Nanobody substitutions against an ArpU family transcriptional regulator

The target is an ArpU family transcriptional regulator from Weissella, possibly a single domain of it. The site is mostly helical and mixes polar residues (Gln86, Arg89, His90, Glu93, Lys98) with nonpolar ones (Cys81, Phe97, Leu108). All structures and effects described here are computational predictions, with the interface evaluated in models rather than measured.

Target sequence: MVLLDTDKRVLNRRATIANVREFFEKEWPTIRAQARVSWAGTKSPVISGMPRASMVGNANDDKFSAHAQATKWVDGVIQACQGMTQLHRHFLELRYFKDMEWLDIEALTDYSTRRGEQIINEAFVMFAYGFIDTYDFRVWR

Starting nanobody: QVQLVETGGGLVQPGGSLRLSCTASGFTFSDRLMTWYRQAPGKQRELVAVIYIDDDRTNYTDSVRGRFTISRDNTKNMVYLQMNSLKPEDTAVYYCNVELSLSWGQGTQVTVSS

The predicted pose of the binder on its target:
Amino acid sequence: MVLLDTDKRVLNRRATIANVREFFEKEWPTIRAQARVSWAGTKSPVISGMPRASMVGNANDDKFSAHAQATKWVDGVIQACQGMTQLHRHFLELRYFKDMEWLDIEALTDYSTRRGEQIINEAFVMFAYGFIDTYDFRVWR
Amino acid sequence: QVQLVETGGGLVQPGGSLRLSCTASGFTFSDRLMTWYRQAPGKQRELVAVIYIDDDRTNYTDSVRGRFTISRDNTKNMVYLQMNSLKPEDTAVYYCNVELSLSWGQGTQVTVSS
């Protein structure tokens, strides 16, 4: 990886990778599930003269807000993935978008699990840089 | 917005052939890696074949290597799976998919039976 001279700090690579891994393992499955819930297509939009002040929407407002936020995160994730090399993007997709087991990834890609994990770690660093408009996972020494 | 429509499935005898087609829309097709998956009853969806963006490079799961050929036509936004020497264990619903998509089409049923 070529360090760009716009940032004089030294990246804590291990901690950055740990942050991104935790995101993909703990947060990403929920985020993509929430993004698949479509509340924007509610069949009966209330466009009659009913005042919205008559209702304090709790569960439905929460789901709509959660869906909108999840969609923003999904878009950011996809954009960050599109900015990396095809090899890195492919492994990250197989592992975290398609939830493939490593044995199947080895068979498909002809890379060992060990090399695949190294590629994923490289992808996580690239992801952290490409995702900064949504959240900054980077950790500095 | 990604839409994937699989066609070409059917009933065929062992040793027969089928050609599956996938029509893709809602994304820039030529910039995306495309795949075929299949799902047999009671089993997890498994990858069958992949076709990469550059070089028409392809790869296959071991159980279909030498029998199946994935191809694409970027001018028509289509992906194909030519299936030869079909076996009963190839019976499944077949799905195409696009890189980074979180959604699936309805798939096309392939049944290999005497």

Numbering runs sequentially along each chain, not by an antibody scheme. Substitutions are always in the nanobody, and each mutant is built on and compared with the baseline, the best design so far.

Y52H+R57Y changes two CDR2 residues. Tyr52 rests against the target's His90 and hydrogen bonds to it, while Arg57 only grazes the target's Gln86. The mutant is predicted to bind worse and is dropped. It has no reliable pose, so neither substitution can be singled out.

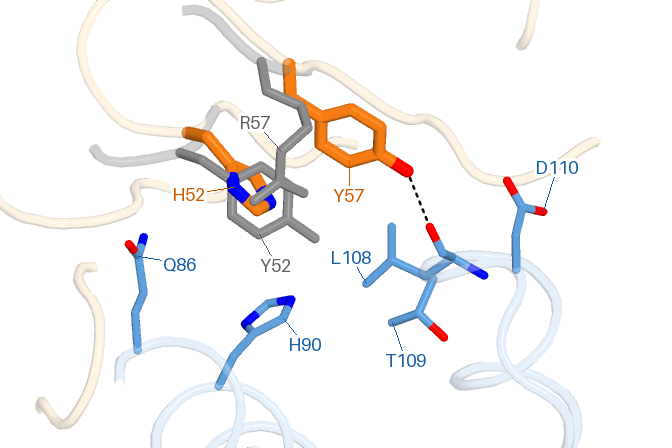
Y52H+R57Y near target Gln86, His90 and Leu108, with old side chains gray, new ones orange and target residues blue. Here and below, any dashes link polar atoms that lie close in one sampled model; the text follows the consensus of the predictions, so the two can differ.

L33I alters a CDR1 leucine that lies against the target's His90. Predicted binding is improved, and this becomes the baseline. Ile33 keeps that contact and also reaches target Gln86. Isoleucine is similarly nonpolar but branches nearer the backbone, which may fit this surface more closely.

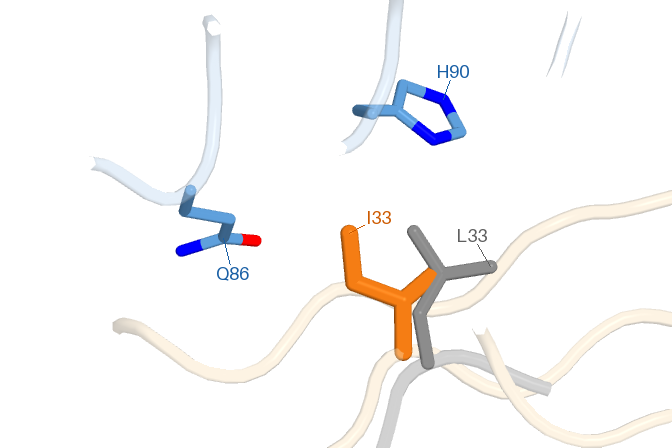
L33I beside target Gln86 and His90.

I33N puts a polar amide in place of the isoleucine touching target Gln86 and His90. The predicted effect is negative, and Ile33 stays. Asn33 hydrogen bonds to Gln86 but gives up the packing, and the nanobody's Val50 loses target Leu108. One exposed hydrogen bond probably cannot repay the lost nonpolar contact.

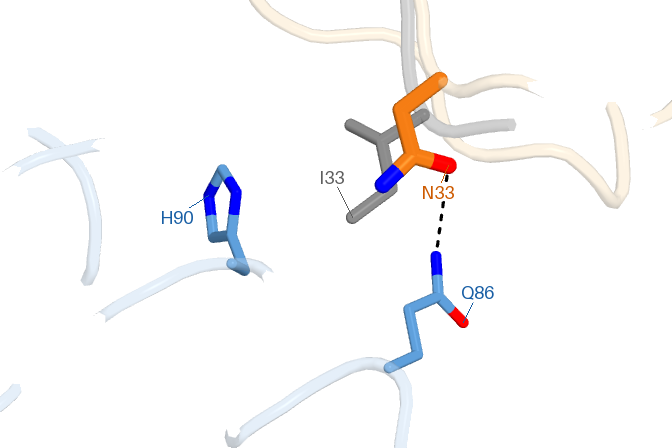
I33N with target Gln86 and His90.

I53V trims a CDR2 residue that contacts the target's Gln86 and hydrogen bonds to it through the backbone. Predicted binding is essentially unchanged, so the baseline stands. Val53 still touches Gln86, though without the hydrogen bond, suggesting that isoleucine's extra carbon contributes little.

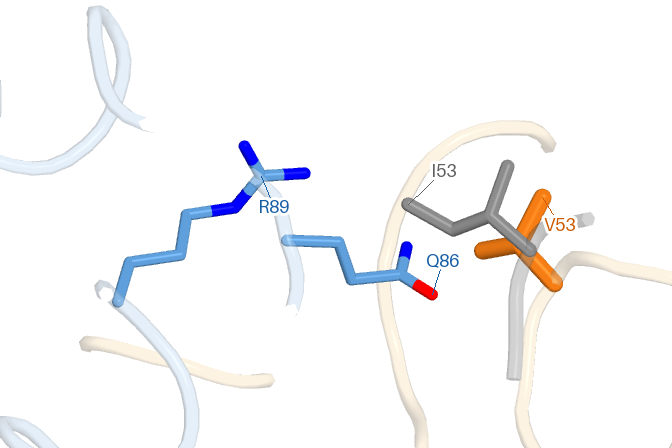
I53V near target Gln86 and Arg89.

I53V+N59F pairs that same trim with a change to CDR2's Asn59, which touches target Leu108 and hydrogen bonds to its backbone and to Asp110. The pair is predicted to boost binding, and both substitutions enter the baseline. Phe59 trades the hydrogen bonds for packing against target His90, Leu108 and Thr109, and the nanobody's Asp31 gains a backbone hydrogen bond to target Arg89. Since I53V alone is neutral, the gain likely comes from the aromatic ring covering the surface around Leu108.

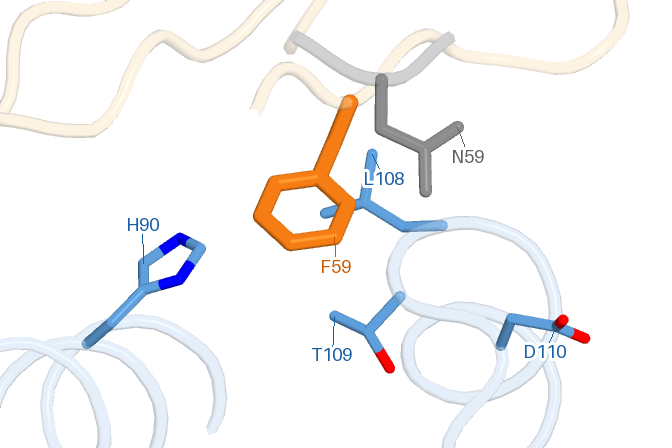
N59F among target His90, Leu108, Thr109 and Asp110.

L100F enlarges a CDR3 leucine that sits against the target's Cys81, Glu93 and Phe97, with a backbone hydrogen bond to Glu93. The predicted effect is neutral, and Leu100 is kept. Phe100 retains these contacts and adds target Ile78, Gln82 and Arg89, while the nanobody's Ile33 loses His90. The pocket appears to have room for a ring, but the gains and the loss may cancel.

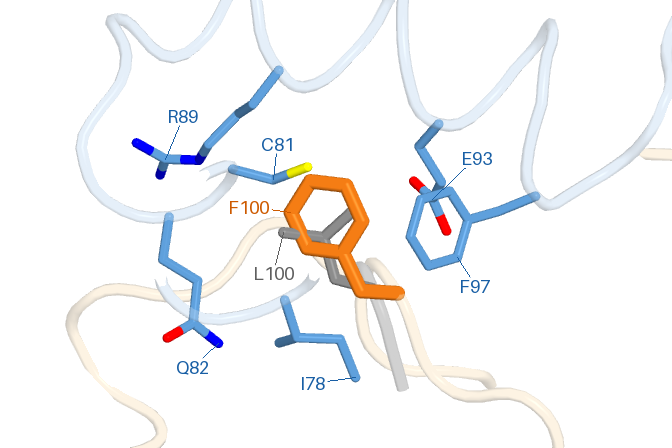
L100F with target Ile78, Cys81, Gln82, Arg89, Glu93 and Phe97.

I33E introduces a negative charge where isoleucine meets target Gln86 and His90. This is a much poorer predicted binder and is discarded. No dependable pose emerges. A carboxylate is costly to bury and could be repelled by the target's nearby Glu93, and as with Asn33, a nonpolar contact is sacrificed.

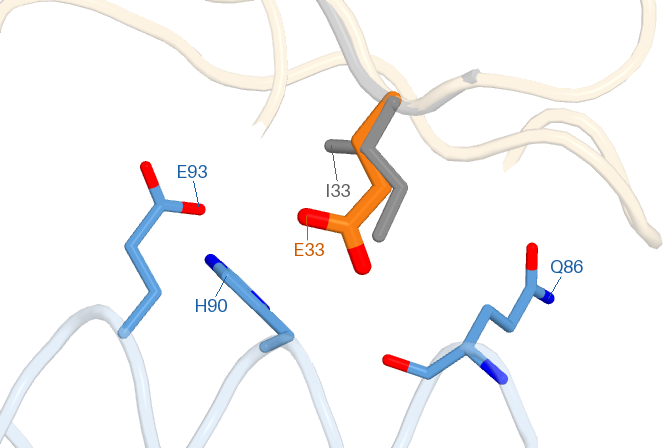
I33E laid onto the earlier design's pose, with target Gln86, His90 and Glu93.

L100V shortens the leucine lying against target Cys81, Glu93 and Phe97. Predicted binding is greatly reduced, and the baseline is retained. Val100 keeps Cys81, Phe97 and the backbone hydrogen bond, but no longer packs against Glu93. Valine is probably too short to fill the pocket, though the visible loss is modest for so large an effect.

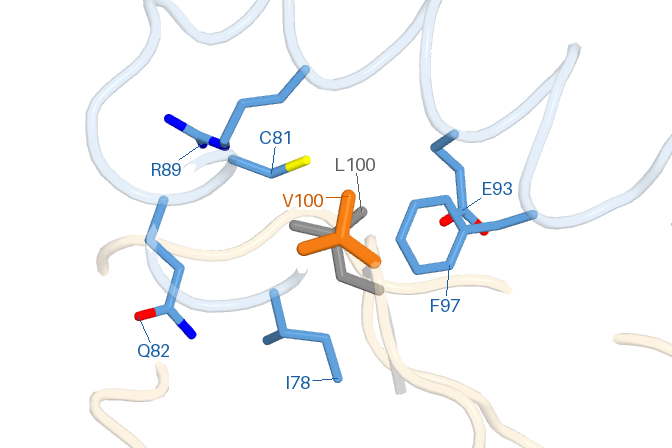
L100V with target Cys81, Glu93, Phe97 and their neighbors.

F59I+E99F replaces the ring covering target His90, Leu108 and Thr109, along with a CDR3 glutamate that forms a salt bridge with target Arg89 while sitting near the like-charged Glu93. The mutant is predicted to bind far worse and is not kept. Its placement on the target is uncertain. Losing the ring, losing the salt bridge or both could be responsible.

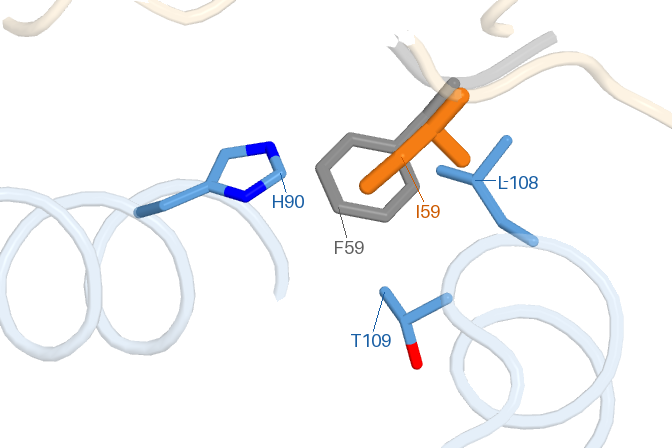
F59I near target His90, Leu108 and Thr109.

R57N+L100K changes Arg57, now hydrogen bonded to the target's Tyr111, and the leucine next to target Cys81, Glu93 and Phe97. The predicted effect is strongly negative, leaving the baseline as it is. There is no trustworthy pose to inspect. A lysine charge in a partly nonpolar pocket near target Arg89 is a plausible cause, but the two substitutions cannot be separated.

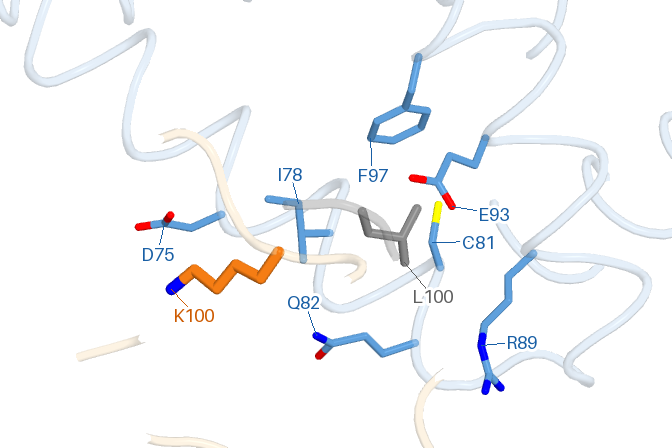
L100K laid onto the earlier design's pose, with target Cys81, Arg89, Glu93 and Phe97.

D31A removes the carboxylate from a CDR1 residue whose backbone hydrogen bonds to the target's Arg89. It is predicted to diminish binding, so Asp31 remains. Ala31 makes only marginal contact with Arg89. A backbone bond needs no particular side chain, so the aspartate may help by attracting the arginine or by shaping the loop.

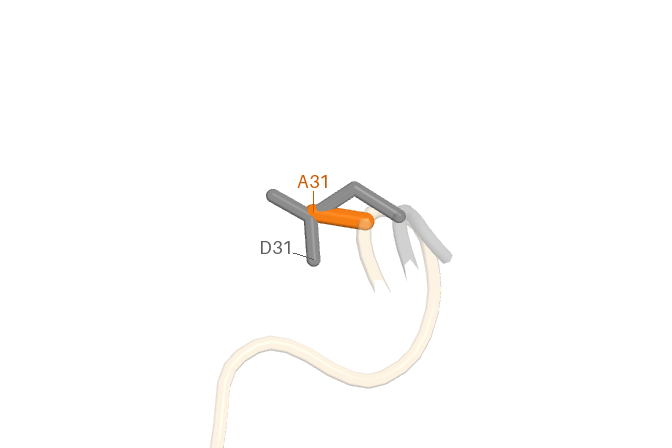
D31A, with no target residue close enough to be drawn.

Y52T puts a small side chain in place of the tyrosine that lies against target Gln86 and His90 and hydrogen bonds to His90. The mutant is a better predicted binder and becomes the baseline. The nanobody shifts on the target: Thr52 meets Leu108, Ile33 leaves Gln86 and gains Leu94, and Asp31 forms a salt bridge with Arg89. Removing the bulky ring seems to allow a more favorable seating, even though it brings the nanobody's Arg32 close to the like-charged Arg89.

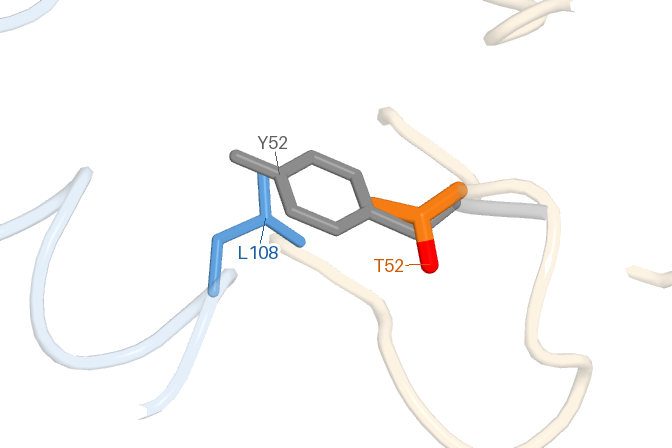
Y52T with target Leu108, the earlier binder laid onto the mutant's pose.

L100I+L102Y changes two CDR3 leucines. In the shifted pose, Leu100 contacts target Cys81, Gln82, Arg89 and Phe97 and keeps its backbone bond to Glu93, while Leu102 touches target Trp39. Predicted binding is reduced, and both leucines stay. Ile100 contacts only target Ile78, and Tyr102 lies against target Thr71 and Val74 and hydrogen bonds to Asp75. The Asp31 salt bridge to Arg89 is also lost. The new contacts apparently do not make up for the old ones, though either substitution could drive the rearrangement.

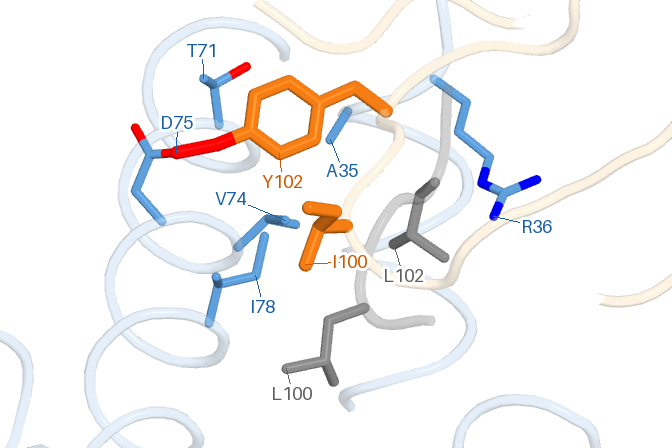
L100I+L102Y with target Thr71, Val74, Asp75 and Ile78, the earlier binder laid onto the mutant's pose.

D31T+L100F replaces the aspartate paired with target Arg89 and the leucine lodged among target Cys81, Gln82, Arg89 and Phe97. It is predicted to diminish binding sharply and is set aside. Thr31 merely brushes target Gln86, Arg89 and His90. Phe100 still occupies the pocket but lacks the backbone bond to Glu93. The lost salt bridge is the likelier cause, given D31A and the neutral L100F, although both were tried before the pose shifted.

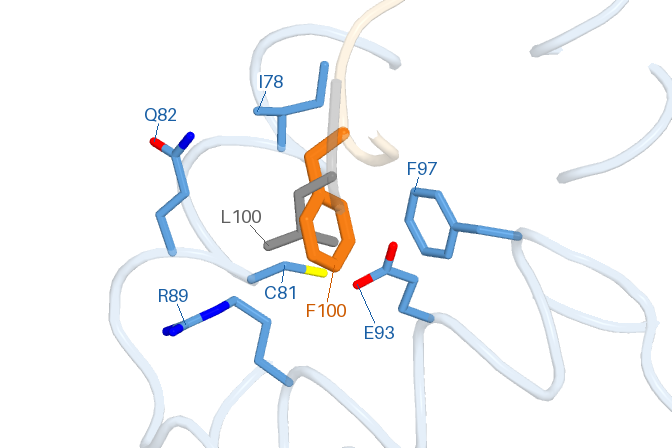
L100F with target Ile78, Cys81, Arg89, Glu93 and Phe97.

L100Q swaps the leucine against target Cys81, Gln82, Arg89 and Phe97 for a polar residue of similar size. The mutant is predicted to bind much worse, and Leu100 is retained. No convincing pose is found. An amide is probably a poor match for the nonpolar surface of Cys81 and Phe97.

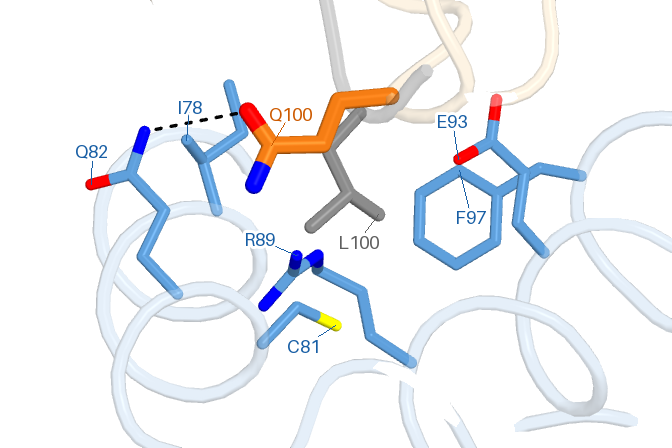
L100Q with target Cys81, Gln82, Arg89, Glu93 and Phe97.

The best design overall carries L33I+Y52T+I53V+N59F. It is predicted to bind far better than the starting nanobody, and its interface is modelled with confidence.

Final nanobody: QVQLVETGGGLVQPGGSLRLSCTASGFTFSDRIMTWYRQAPGKQRELVAVITVDDDRTFYTDSVRGRFTISRDNTKNMVYLQMNSLKPEDTAVYYCNVELSLSWGQGTQVTVSS

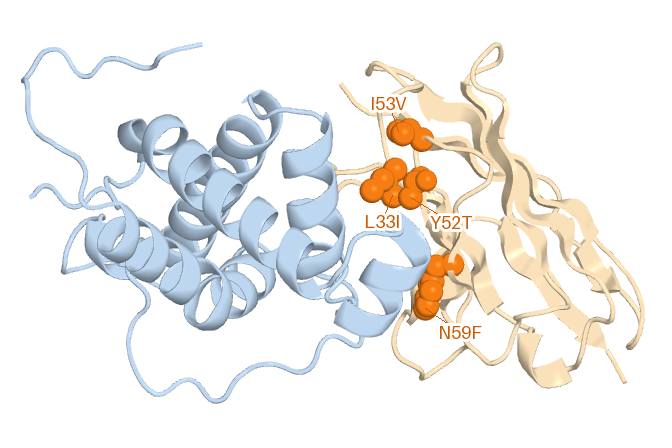
The final complex, with the target pale blue, the nanobody pale orange and side chains that differ from the start as orange spheres.

The predictions favor a binder that combines nonpolar packing with acidic partners for the target's Arg89. The pocket at target Cys81 and Phe97 wants a sizeable hydrophobic residue at nanobody position 100: leucine suits it, and phenylalanine is tolerated in the earlier pose. Target His90 and Leu94 are well served by isoleucine at position 33. Around target Leu108, the models prefer a small threonine at 52 and phenylalanine at 59, whose ring ends up against target Met100, Asp104 and Leu108. Position 53 accepts isoleucine or valine.

The nanobody's Asp31 and Glu99 both form salt bridges with target Arg89, and its Arg57 forms one with target Asp110, although only Asp31 is tested on its own. The predictions argue against polar or charged side chains at 33 and 100, a residue as short as valine at 100, and removing the negative charge at 31.